Reshaping a nanobody against a PqqD family chaperone

A tyrosine on one strand of the target offered a binder two things at once: a ring to pack against and a backbone to pair with. The target was a lasso peptide biosynthesis PqqD family chaperone from Paenibacillaceae, possibly one domain of the full protein, and the binder was a 126-residue nanobody. Every structure and change in binding described here was predicted by computation, and none was confirmed by measurement.

Target sequence: MTKQTIVLEDTVCQGKGNLVSSMDGEKVLMNIGNGKYYNLGEIGGRIWDLIEAPTPVSQLIDGLMEEYEVKRSTCEEHVFNFLQTMLTERLLEVQSTVNL

Starting nanobody sequence: QVQLQESGGGLVQAGGSLRLSCAASGSTSSIDVTGWYRQAPGKEREFVAGILRSGILLYADSVKGRFTISRDNAKNTVYLQMNSLKPEDTAVYYCAVALLTPRPYSINDPDAYDYWGQGTQVTVSS

Co-folded model of the target and the binder:
């Protein structure tokens, strides 16, 4: 049941069990279960906030495009890289769409 | 493009104190995290403490309450004040920096760091 790759149709949400520190546009998570610290980066901190509730990846990208003046391809690359890293570190909850 | 020079290591008895310094030179304006790592013989390198560009301070559980990280921006120097030292604190201590990046990374992962010092030995005798 382990998800390997994030796609546009997935719905993502913050993983539980993290303590958050924010200062001057930096956001750091401390995972209570493994004791590790994660620096989310400038854009990653905003992505993290936007997925407090379950959010379709396509909706997340659309929302970021409204906030940032960037090409869609660049935004998608950053979002997928961020989400994939968070999934690998088990910091993300993911709901996949079932194709019929 | 960043050079790191550690100092302040040495031999100390249990319960004693040492202050490590990490002086950075070169292209220091791009530094995001300055961290201290340590490696005891036969063990993997482990995170000790870090200070972010924003001023967020991070500590490993094993050193919380005993170690304090701080920074002097005018000197481009980060300090690690180590109090109440124990024999298990014996290790080579490394300073490392991670440069600004848009991507997320684990601060505990040595591979996230772009530049490393040569290390300074801390030996705590019982």
């Amino acid at each position: 049941m382990t998800k390997q790759t994030i796609v546009l149709e997935d719905t993502v949400c913050q993983g539980k069990g993290n303590l958050v520190s924010s200062m001057d546009g930096e956001k750091v998570l401390m995972n209570i279960g493994n004791g590790k610290y994660y620096n989310l980066g400038e854009i990653g901190g905003r992505i993290w906030d936007l997925i407090e509730a379950p959010t379709p990846v396509s909706q997340l990208i659309d929302g970021l495009m409204e906030e940032y003046e960037v090409k869609r391809s660049t935004c998608e690359e950053h979002v997928f890289n961020f989400l994939q890293t968070m999934l690998t570190e088990r910091l993300l909850e993911v709901q996949s769409t079932v194709n019929l | 493009q960043v050079q790191l020079q550690e100092s302040g290591g040495g031999l100390v008895q249990a319960g004693g104190s040492l202050r490590l310094s990490c002086a950075a030179s070169g292209s220091t304006s791009s530094i995001d995290v300055t961290g201290w790592y340590r490696q005891a013989p036969g063990k993997e390198r482990e995170f000790v403490a870090g200070i972010l560009r924003s001023g967020i301070l991070l500590y490993a559980d094993s050193v919380k309450g005993r170690f304090t990280i701080s920074r002097d921006n005018a000197k481009n120097t980060v300090y690690l004040q180590m109090n109440s030292l124990k024999p298990e604190d014996t290790a080579v201590y490394y300073c490392a920096v991670a440069l600004l990046t848009p991507r997320p990374y684990s601060i505990n992962d040595p591979d996230a760091y772009d530049y490393w010092g040569q290390g300074t030995q801390v030996t705590v005798s019982s």

Numbering ran sequentially along each chain, with no antibody scheme. The tyrosine was the target's Y37. Around it lay the binder's framework residue F47, L58 and Y59 of CDR2, and I107 and N108 of CDR3. The rest of the CDR2 contacts fell on target S21 to V28, while CDR3 ran past target N39 to the helical residues F82 and T85. Each candidate carried mutations in the binder and was compared with the reference, the best design up to that point, which at first was the starting nanobody.

Predicted affinity after N to E at position 108, in CDR3, stood below that of the reference. The asparagine had packed on target K36 and hydrogen bonded to the backbone of Y37. Glutamate kept both contacts but formed no salt bridge with the lysine, and binder F47 and Y59 lost their hold on target Y37. The longer side chain may have shifted the surrounding interface, and it was not kept.

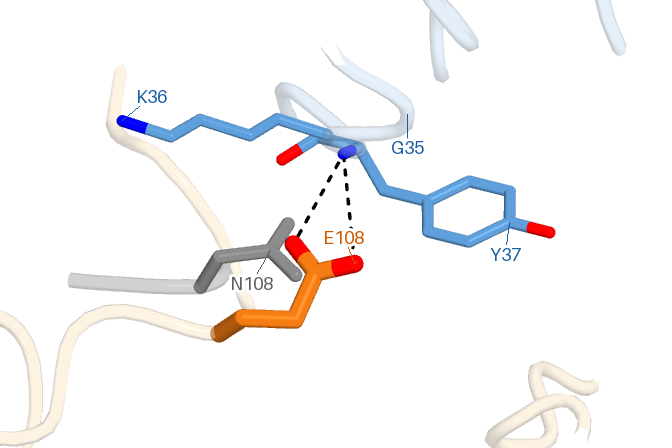
N to E at position 108 beside target G35, K36 and Y37, with the old side chain gray, the new one orange and target residues blue. The close-ups each come from a single predicted structure, whose polar contacts are dashed; the text goes by what most predictions agree on, which may be fewer bonds.

Modelled binding fell sharply after T to A at position 101, P to T at position 104 and Y to P at position 105, and the model could not place this candidate with confidence. In the reference CDR3, T101 only grazed target G41, P104 rested on L40, F82 and T85, and Y105 paired its backbone with N39. Proline has no amide hydrogen to donate and might have broken that pairing, but the mutations were inseparable and all were dropped.

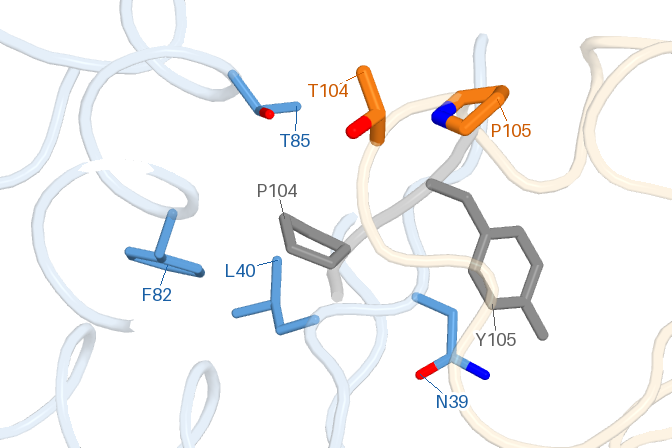
P to T at position 104 and Y to P at position 105, laid onto the reference pose near target N39, L40, F82 and T85.

Introduced into the binder, N to Q at position 108 gave a lower predicted affinity. Glutamine kept asparagine's contacts and added a hydrogen bond to the backbone of target G35, yet binder F47, I56 and L58 lost packing on target Y37, S21 and V28, respectively. Since glutamine is neutral, length seemed a likelier fault than charge at this position. Asparagine stayed.

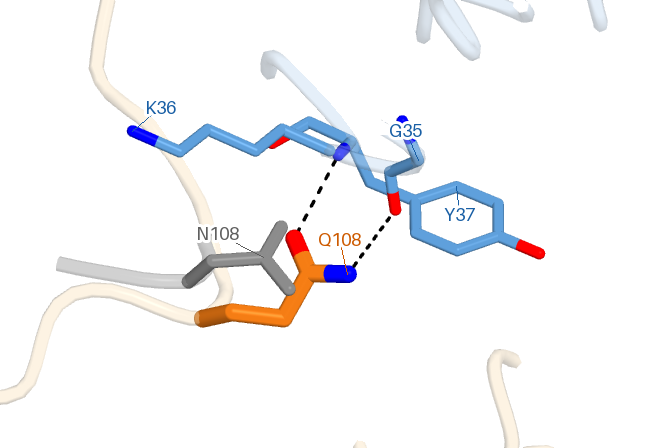
N to Q at position 108 beside target G35, K36 and Y37.

The CDR2 mutation S to G at position 54 left predicted binding about as it was. Serine had packed on target M23 and E26 and hydrogen bonded to E26 through both side chain and backbone. Glycine kept only the backbone bond, which suggested that the hydroxyl was dispensable. With nothing gained, the reference was unchanged.

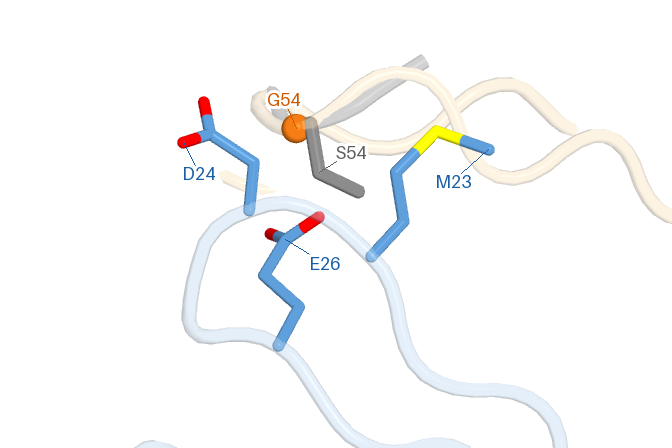
S to G at position 54 near target M23, D24 and E26.

After D to S at position 32, P to F at position 102 and R to M at position 103, computed affinity stood above that of the reference. In CDR1, serine removed a negative charge from beside target E26 while keeping the hydrogen bond to N39. In CDR3, two residues that had hardly reached the target now packed against it, F102 on E42 and I43, and M103 on N81 and F82. Binder T101 also paired its backbone with target E42. Relieved repulsion and new nonpolar contact could both have helped, so no single mutation earned the credit. This candidate became the reference.

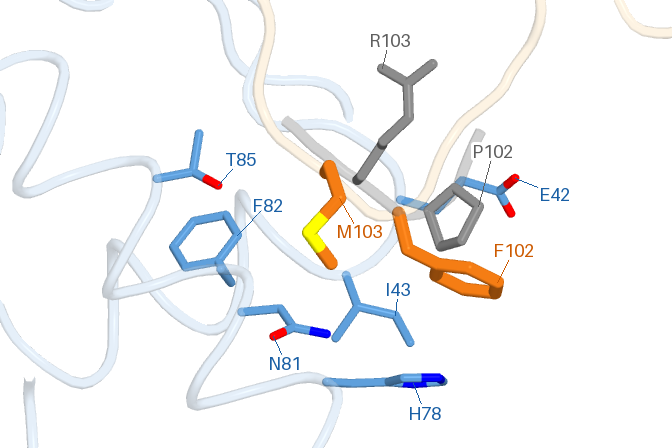
R to M at position 103 and P to F at position 102 among target E42, I43, H78, N81, F82 and T85.

Binding was predicted to drop steeply after T to V at position 101. The backbone pairing with target E42 disappeared, binder L100 and F102 came away from that same residue, and binder S32 lost its bond to target N39. Valine is nearly threonine's shape, so the missing hydroxyl may have supported the loop's conformation. Threonine was retained.

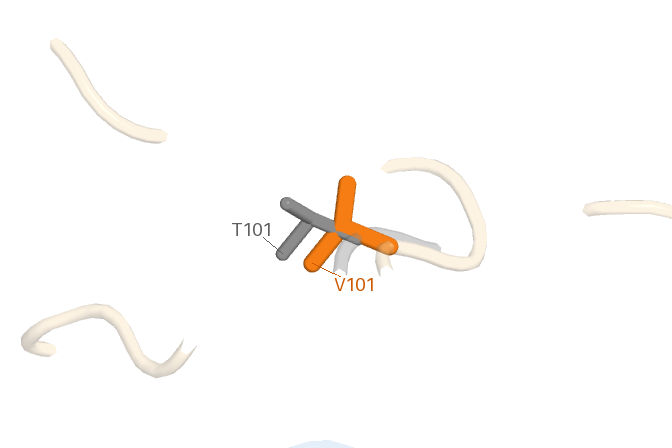
T to V at position 101, with no target residue close enough to be drawn.

Introduced together, S to L at position 54, I to F at position 56 and F to W at position 102 gave a much lower predicted affinity. L54 lost serine's side-chain bond to target E26 and its packing on M23, while F56 added V28 to the target residues that isoleucine had covered. W102 gave up target E42 and hydrogen bonded to H78. Elsewhere, binder S32 parted from target N39 and F47 from Y37. The three larger side chains may have crowded the fit, and none was carried forward.

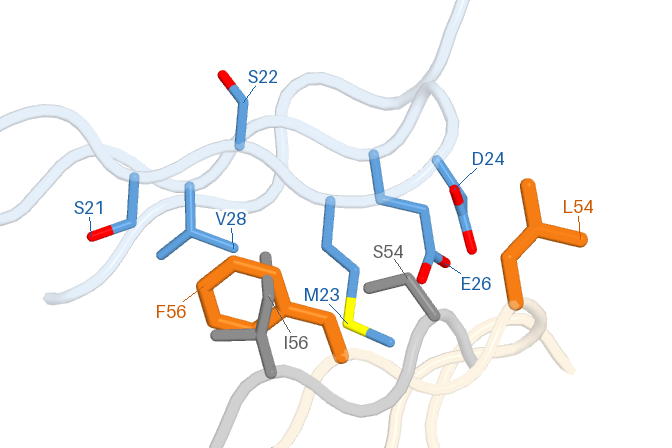
I to F at position 56 and S to L at position 54 beside target S21 to D24, E26 and V28.

The CDR3 mutation N to Y at position 108 greatly weakened predicted binding and left no reliable pose. With no new contacts to inspect, the cause was uncertain, but a bulky ring faring worse than glutamate or glutamine fitted the idea of limited room beside target K36 and Y37. Asparagine stayed again.

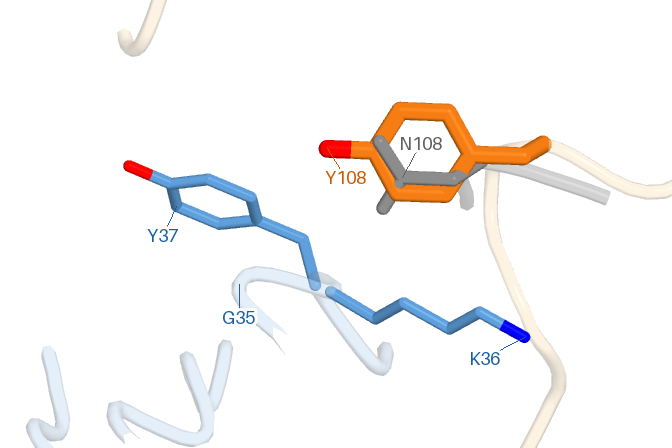
N to Y at position 108 near target G35, K36 and Y37.

Modelled affinity after L to F at position 52, F to P at position 102 and I to V at position 107 stood far below that of the reference. F52 added target N39 to leucine's contacts with E26 and V28. P102 traded target E42 and I43 for H78, and V107 held Y37 but no longer reached V28 or N39. Binder M103 also left target F82. Thinner CDR3 packing was a plausible cause, though blame could not be divided, and the set was discarded.

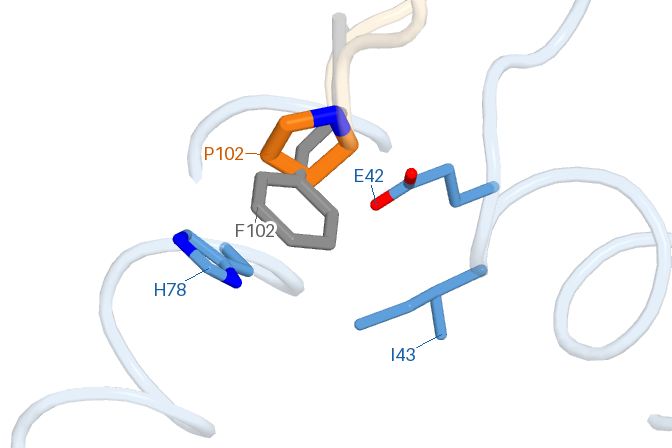
F to P at position 102 near target E42, I43 and H78.

Predicted binding improved after L to T at position 52, in CDR2. Leucine had laid a nonpolar side chain against target E26 and V28, whereas threonine hydrogen bonded to E26, probably a better match for a carboxylate. Binder I56 took over the packing on target V28, and S54 gained a bond to the backbone of target M23, although binder S32 lost its bond to target N39. This became the new reference.

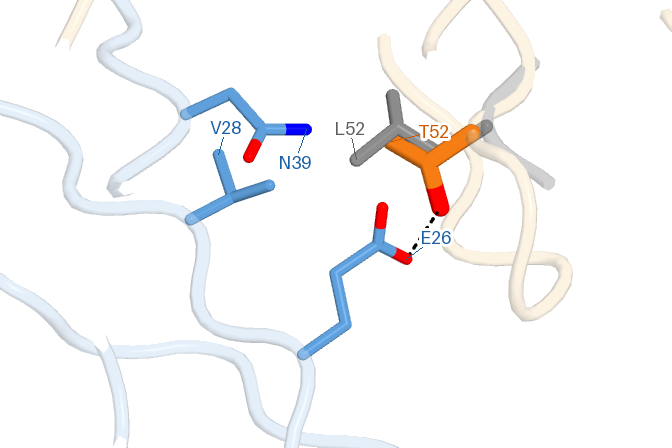
L to T at position 52 beside target E26, V28 and N39.

Introduced into CDR3, I to E at position 107 severely compromised predicted affinity, and no dependable pose emerged. Isoleucine had sat among target V28, Y37 and N39 while pairing its backbone with Y37. A carboxylate would probably have paid heavily to shed its water in that largely nonpolar spot. Isoleucine was kept.

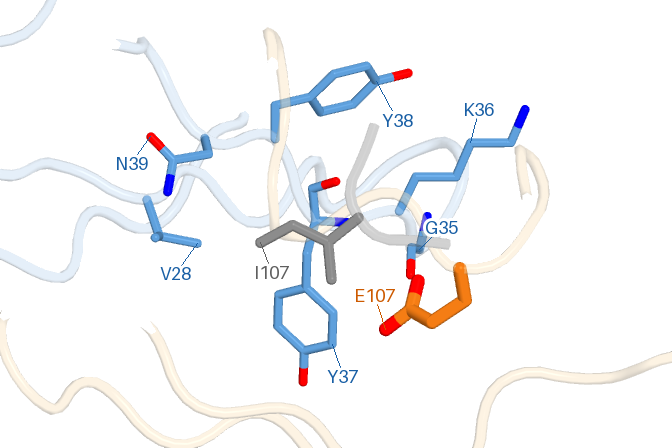
I to E at position 107, laid onto the reference pose among target V28 and G35 to N39.

The combination of S to G at position 54, T to V at position 101 and F to L at position 102 greatly weakened computed binding. G54 kept only its backbone bond to target E26, V101 lost the pairing with E42, and L102 held I43 and H78 but not E42. On earlier references, the glycine alone had been tolerated and the valine alone had been very costly, making valine the leading suspect. The reference did not change.

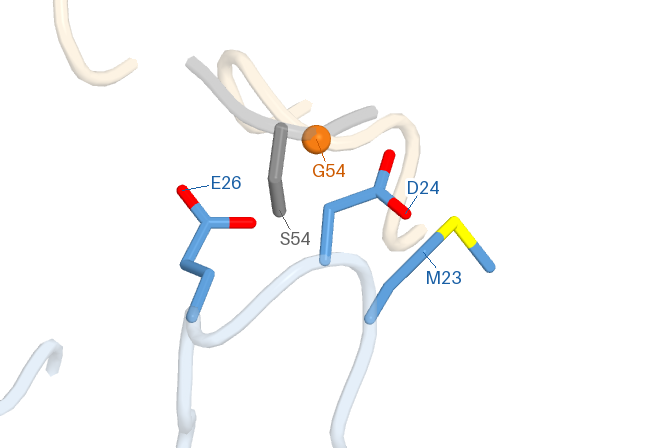
S to G at position 54 beside target M23, D24 and E26.

Predicted affinity after S to V at position 32 stood far below that of the reference. This CDR1 serine had by then only brushed target E26 and N39, and valine brushed E26 alone, while binder S106 gained a bond to the backbone of target Y37. These small shifts did not explain so large a loss. Serine stayed.

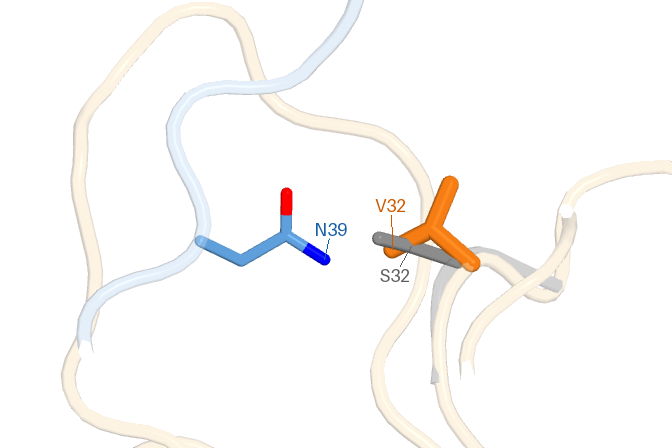
S to V at position 32 near target N39.

Modelled binding was also much reduced after S to I at position 32. Isoleucine likewise only grazed target E26. Binder S106 again bonded to target Y37, and binder R53 formed a salt bridge with target E42, so the contacts once more failed to account for the result. Branched nonpolar residues may have suited these polar surroundings, or the loop's shape, poorly. The candidate was dropped.

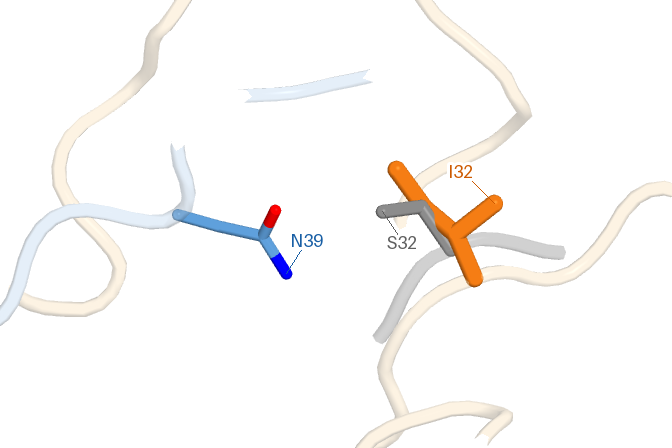
S to I at position 32 near target N39.

Introduced alone, F to L at position 102 gave a roughly conserved predicted affinity. Phenylalanine had packed on target E42, I43 and H78, and leucine kept the latter two. An aromatic ring therefore seemed unnecessary here, and suspicion grew around V101 in the earlier combination. Phenylalanine remained in the reference.

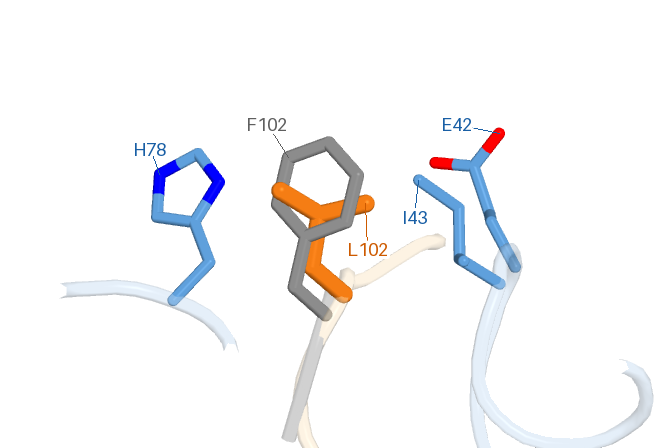
F to L at position 102 beside target E42, I43 and H78.

The CDR3 mutation I to V at position 107 left computed binding essentially unchanged. The shorter side chain lost target V28 and N39 but preserved both packing and backbone pairing with Y37. Set against the glutamate result, this suggested that nonpolar character mattered more than reach. Valine brought no advantage and was not adopted.

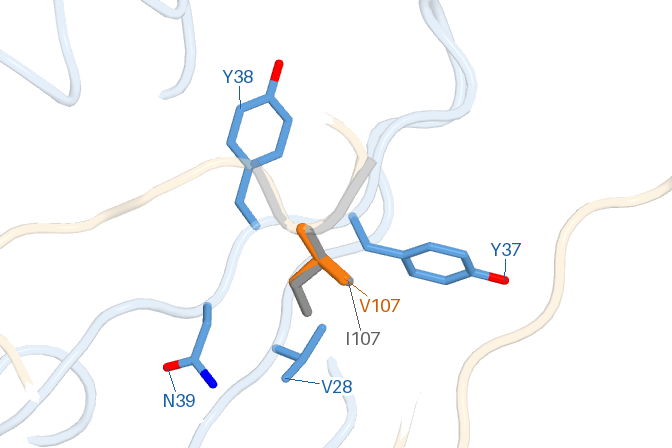
I to V at position 107 among target V28, Y37, Y38 and N39.

Affinity after S to I at position 54 was predicted to stand far below that of the reference. Isoleucine still packed on target M23 but lost all of serine's hydrogen bonds, including the backbone bond to E26 that glycine had preserved. Because glycine had been tolerated, branched bulk was a likelier problem than the absent hydroxyl. Serine was retained.

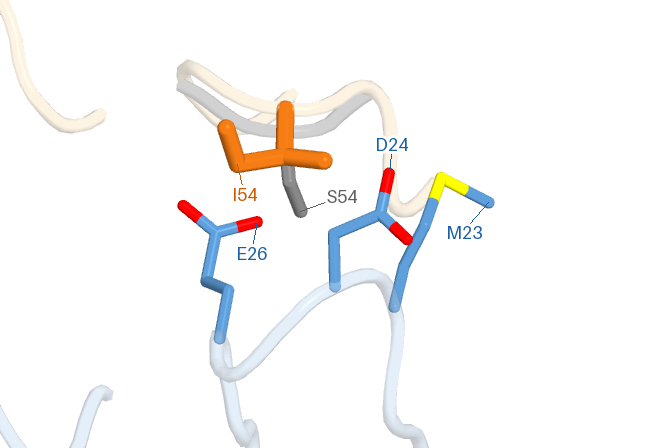
S to I at position 54 near target M23, D24 and E26.

Predicted binding was reduced after Y to R at position 105, in CDR3. Arginine maintained the backbone pairing with target N39 but not tyrosine's packing on it, and binder F47 and Y59 lost contact with target Y37. Binder V33 newly touched target N39, but the flexible, charged side chain seemed a poor substitute for a flat ring. Tyrosine stayed.

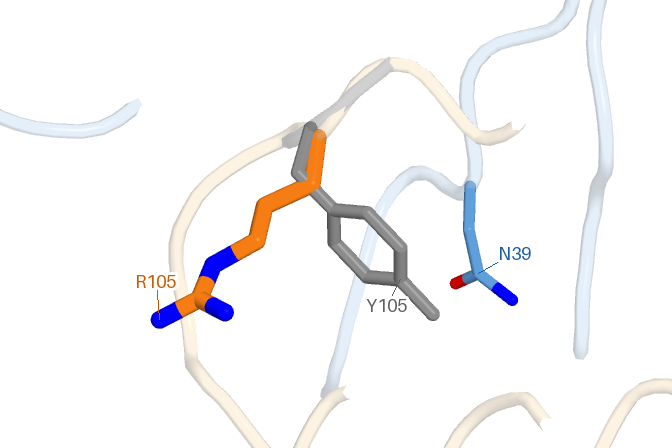
Y to R at position 105 beside target N39.

Introduced into CDR3, S to I at position 106 gave an improved predicted affinity. Serine had packed only on target Y38, whereas isoleucine spanned Y38 and K36, whose long aliphatic stem can partner a nonpolar group. Binder N108 gained packing on target Y37 and a bond to the backbone of G35, while P104 let go of target L40. Fuller coverage of the strand probably outweighed that loss, and the mutation was kept.

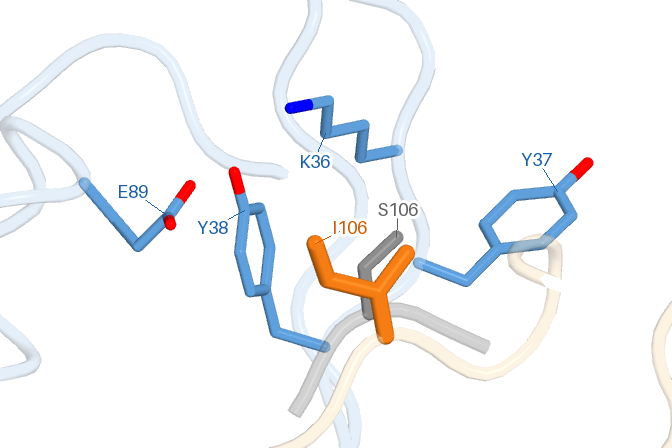
S to I at position 106 beside target K36, Y37, Y38 and E89.

That last candidate was the best overall, with a confidently modelled interface and predicted binding far better than at the start. It carried D to S at position 32, L to T at position 52, P to F at position 102, R to M at position 103 and S to I at position 106.

Final nanobody sequence: QVQLQESGGGLVQAGGSLRLSCAASGSTSSISVTGWYRQAPGKEREFVAGITRSGILLYADSVKGRFTISRDNAKNTVYLQMNSLKPEDTAVYYCAVALLTFMPYIINDPDAYDYWGQGTQVTVSS

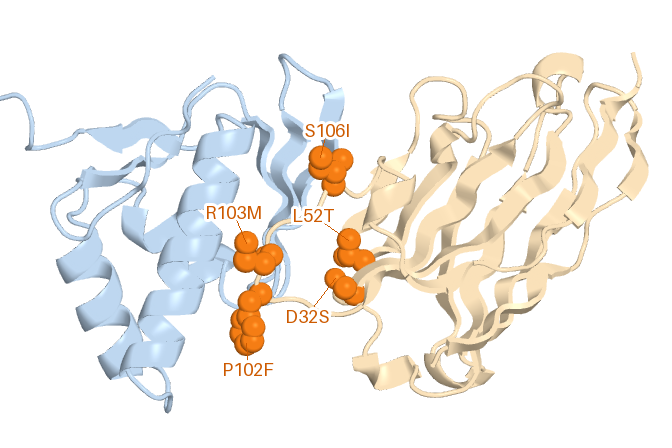
The whole final complex, with the target pale blue, the binder pale orange and the side chains that differ from the start as orange spheres.

Overall, the predictions favored a CDR3 that paired its backbone with the target, through binder position 107 to Y37, 105 to N39 and 101 to E42. Along that stretch they preferred threonine at 101, tyrosine at 105, isoleucine at 106, isoleucine or valine at 107 and a compact asparagine at 108. Toward the target's helices, the favored design placed nonpolar side chains: phenylalanine or leucine at 102 against I43 and H78, then methionine at 103 and proline at 104 against F82, although those two were never tested singly.

Around target E26, the predictions favored small, uncharged binder residues, namely threonine at 52, serine or glycine at 54 and serine at 32, with I56 and L58 covering target V28. They argued against branched nonpolar side chains at binder positions 32, 54 and 101, glutamate at 107, arginine at 105 and anything longer than asparagine at 108. Added contacts were a poor guide when they came at the expense of existing ones, particularly the packing of binder F47 on target Y37.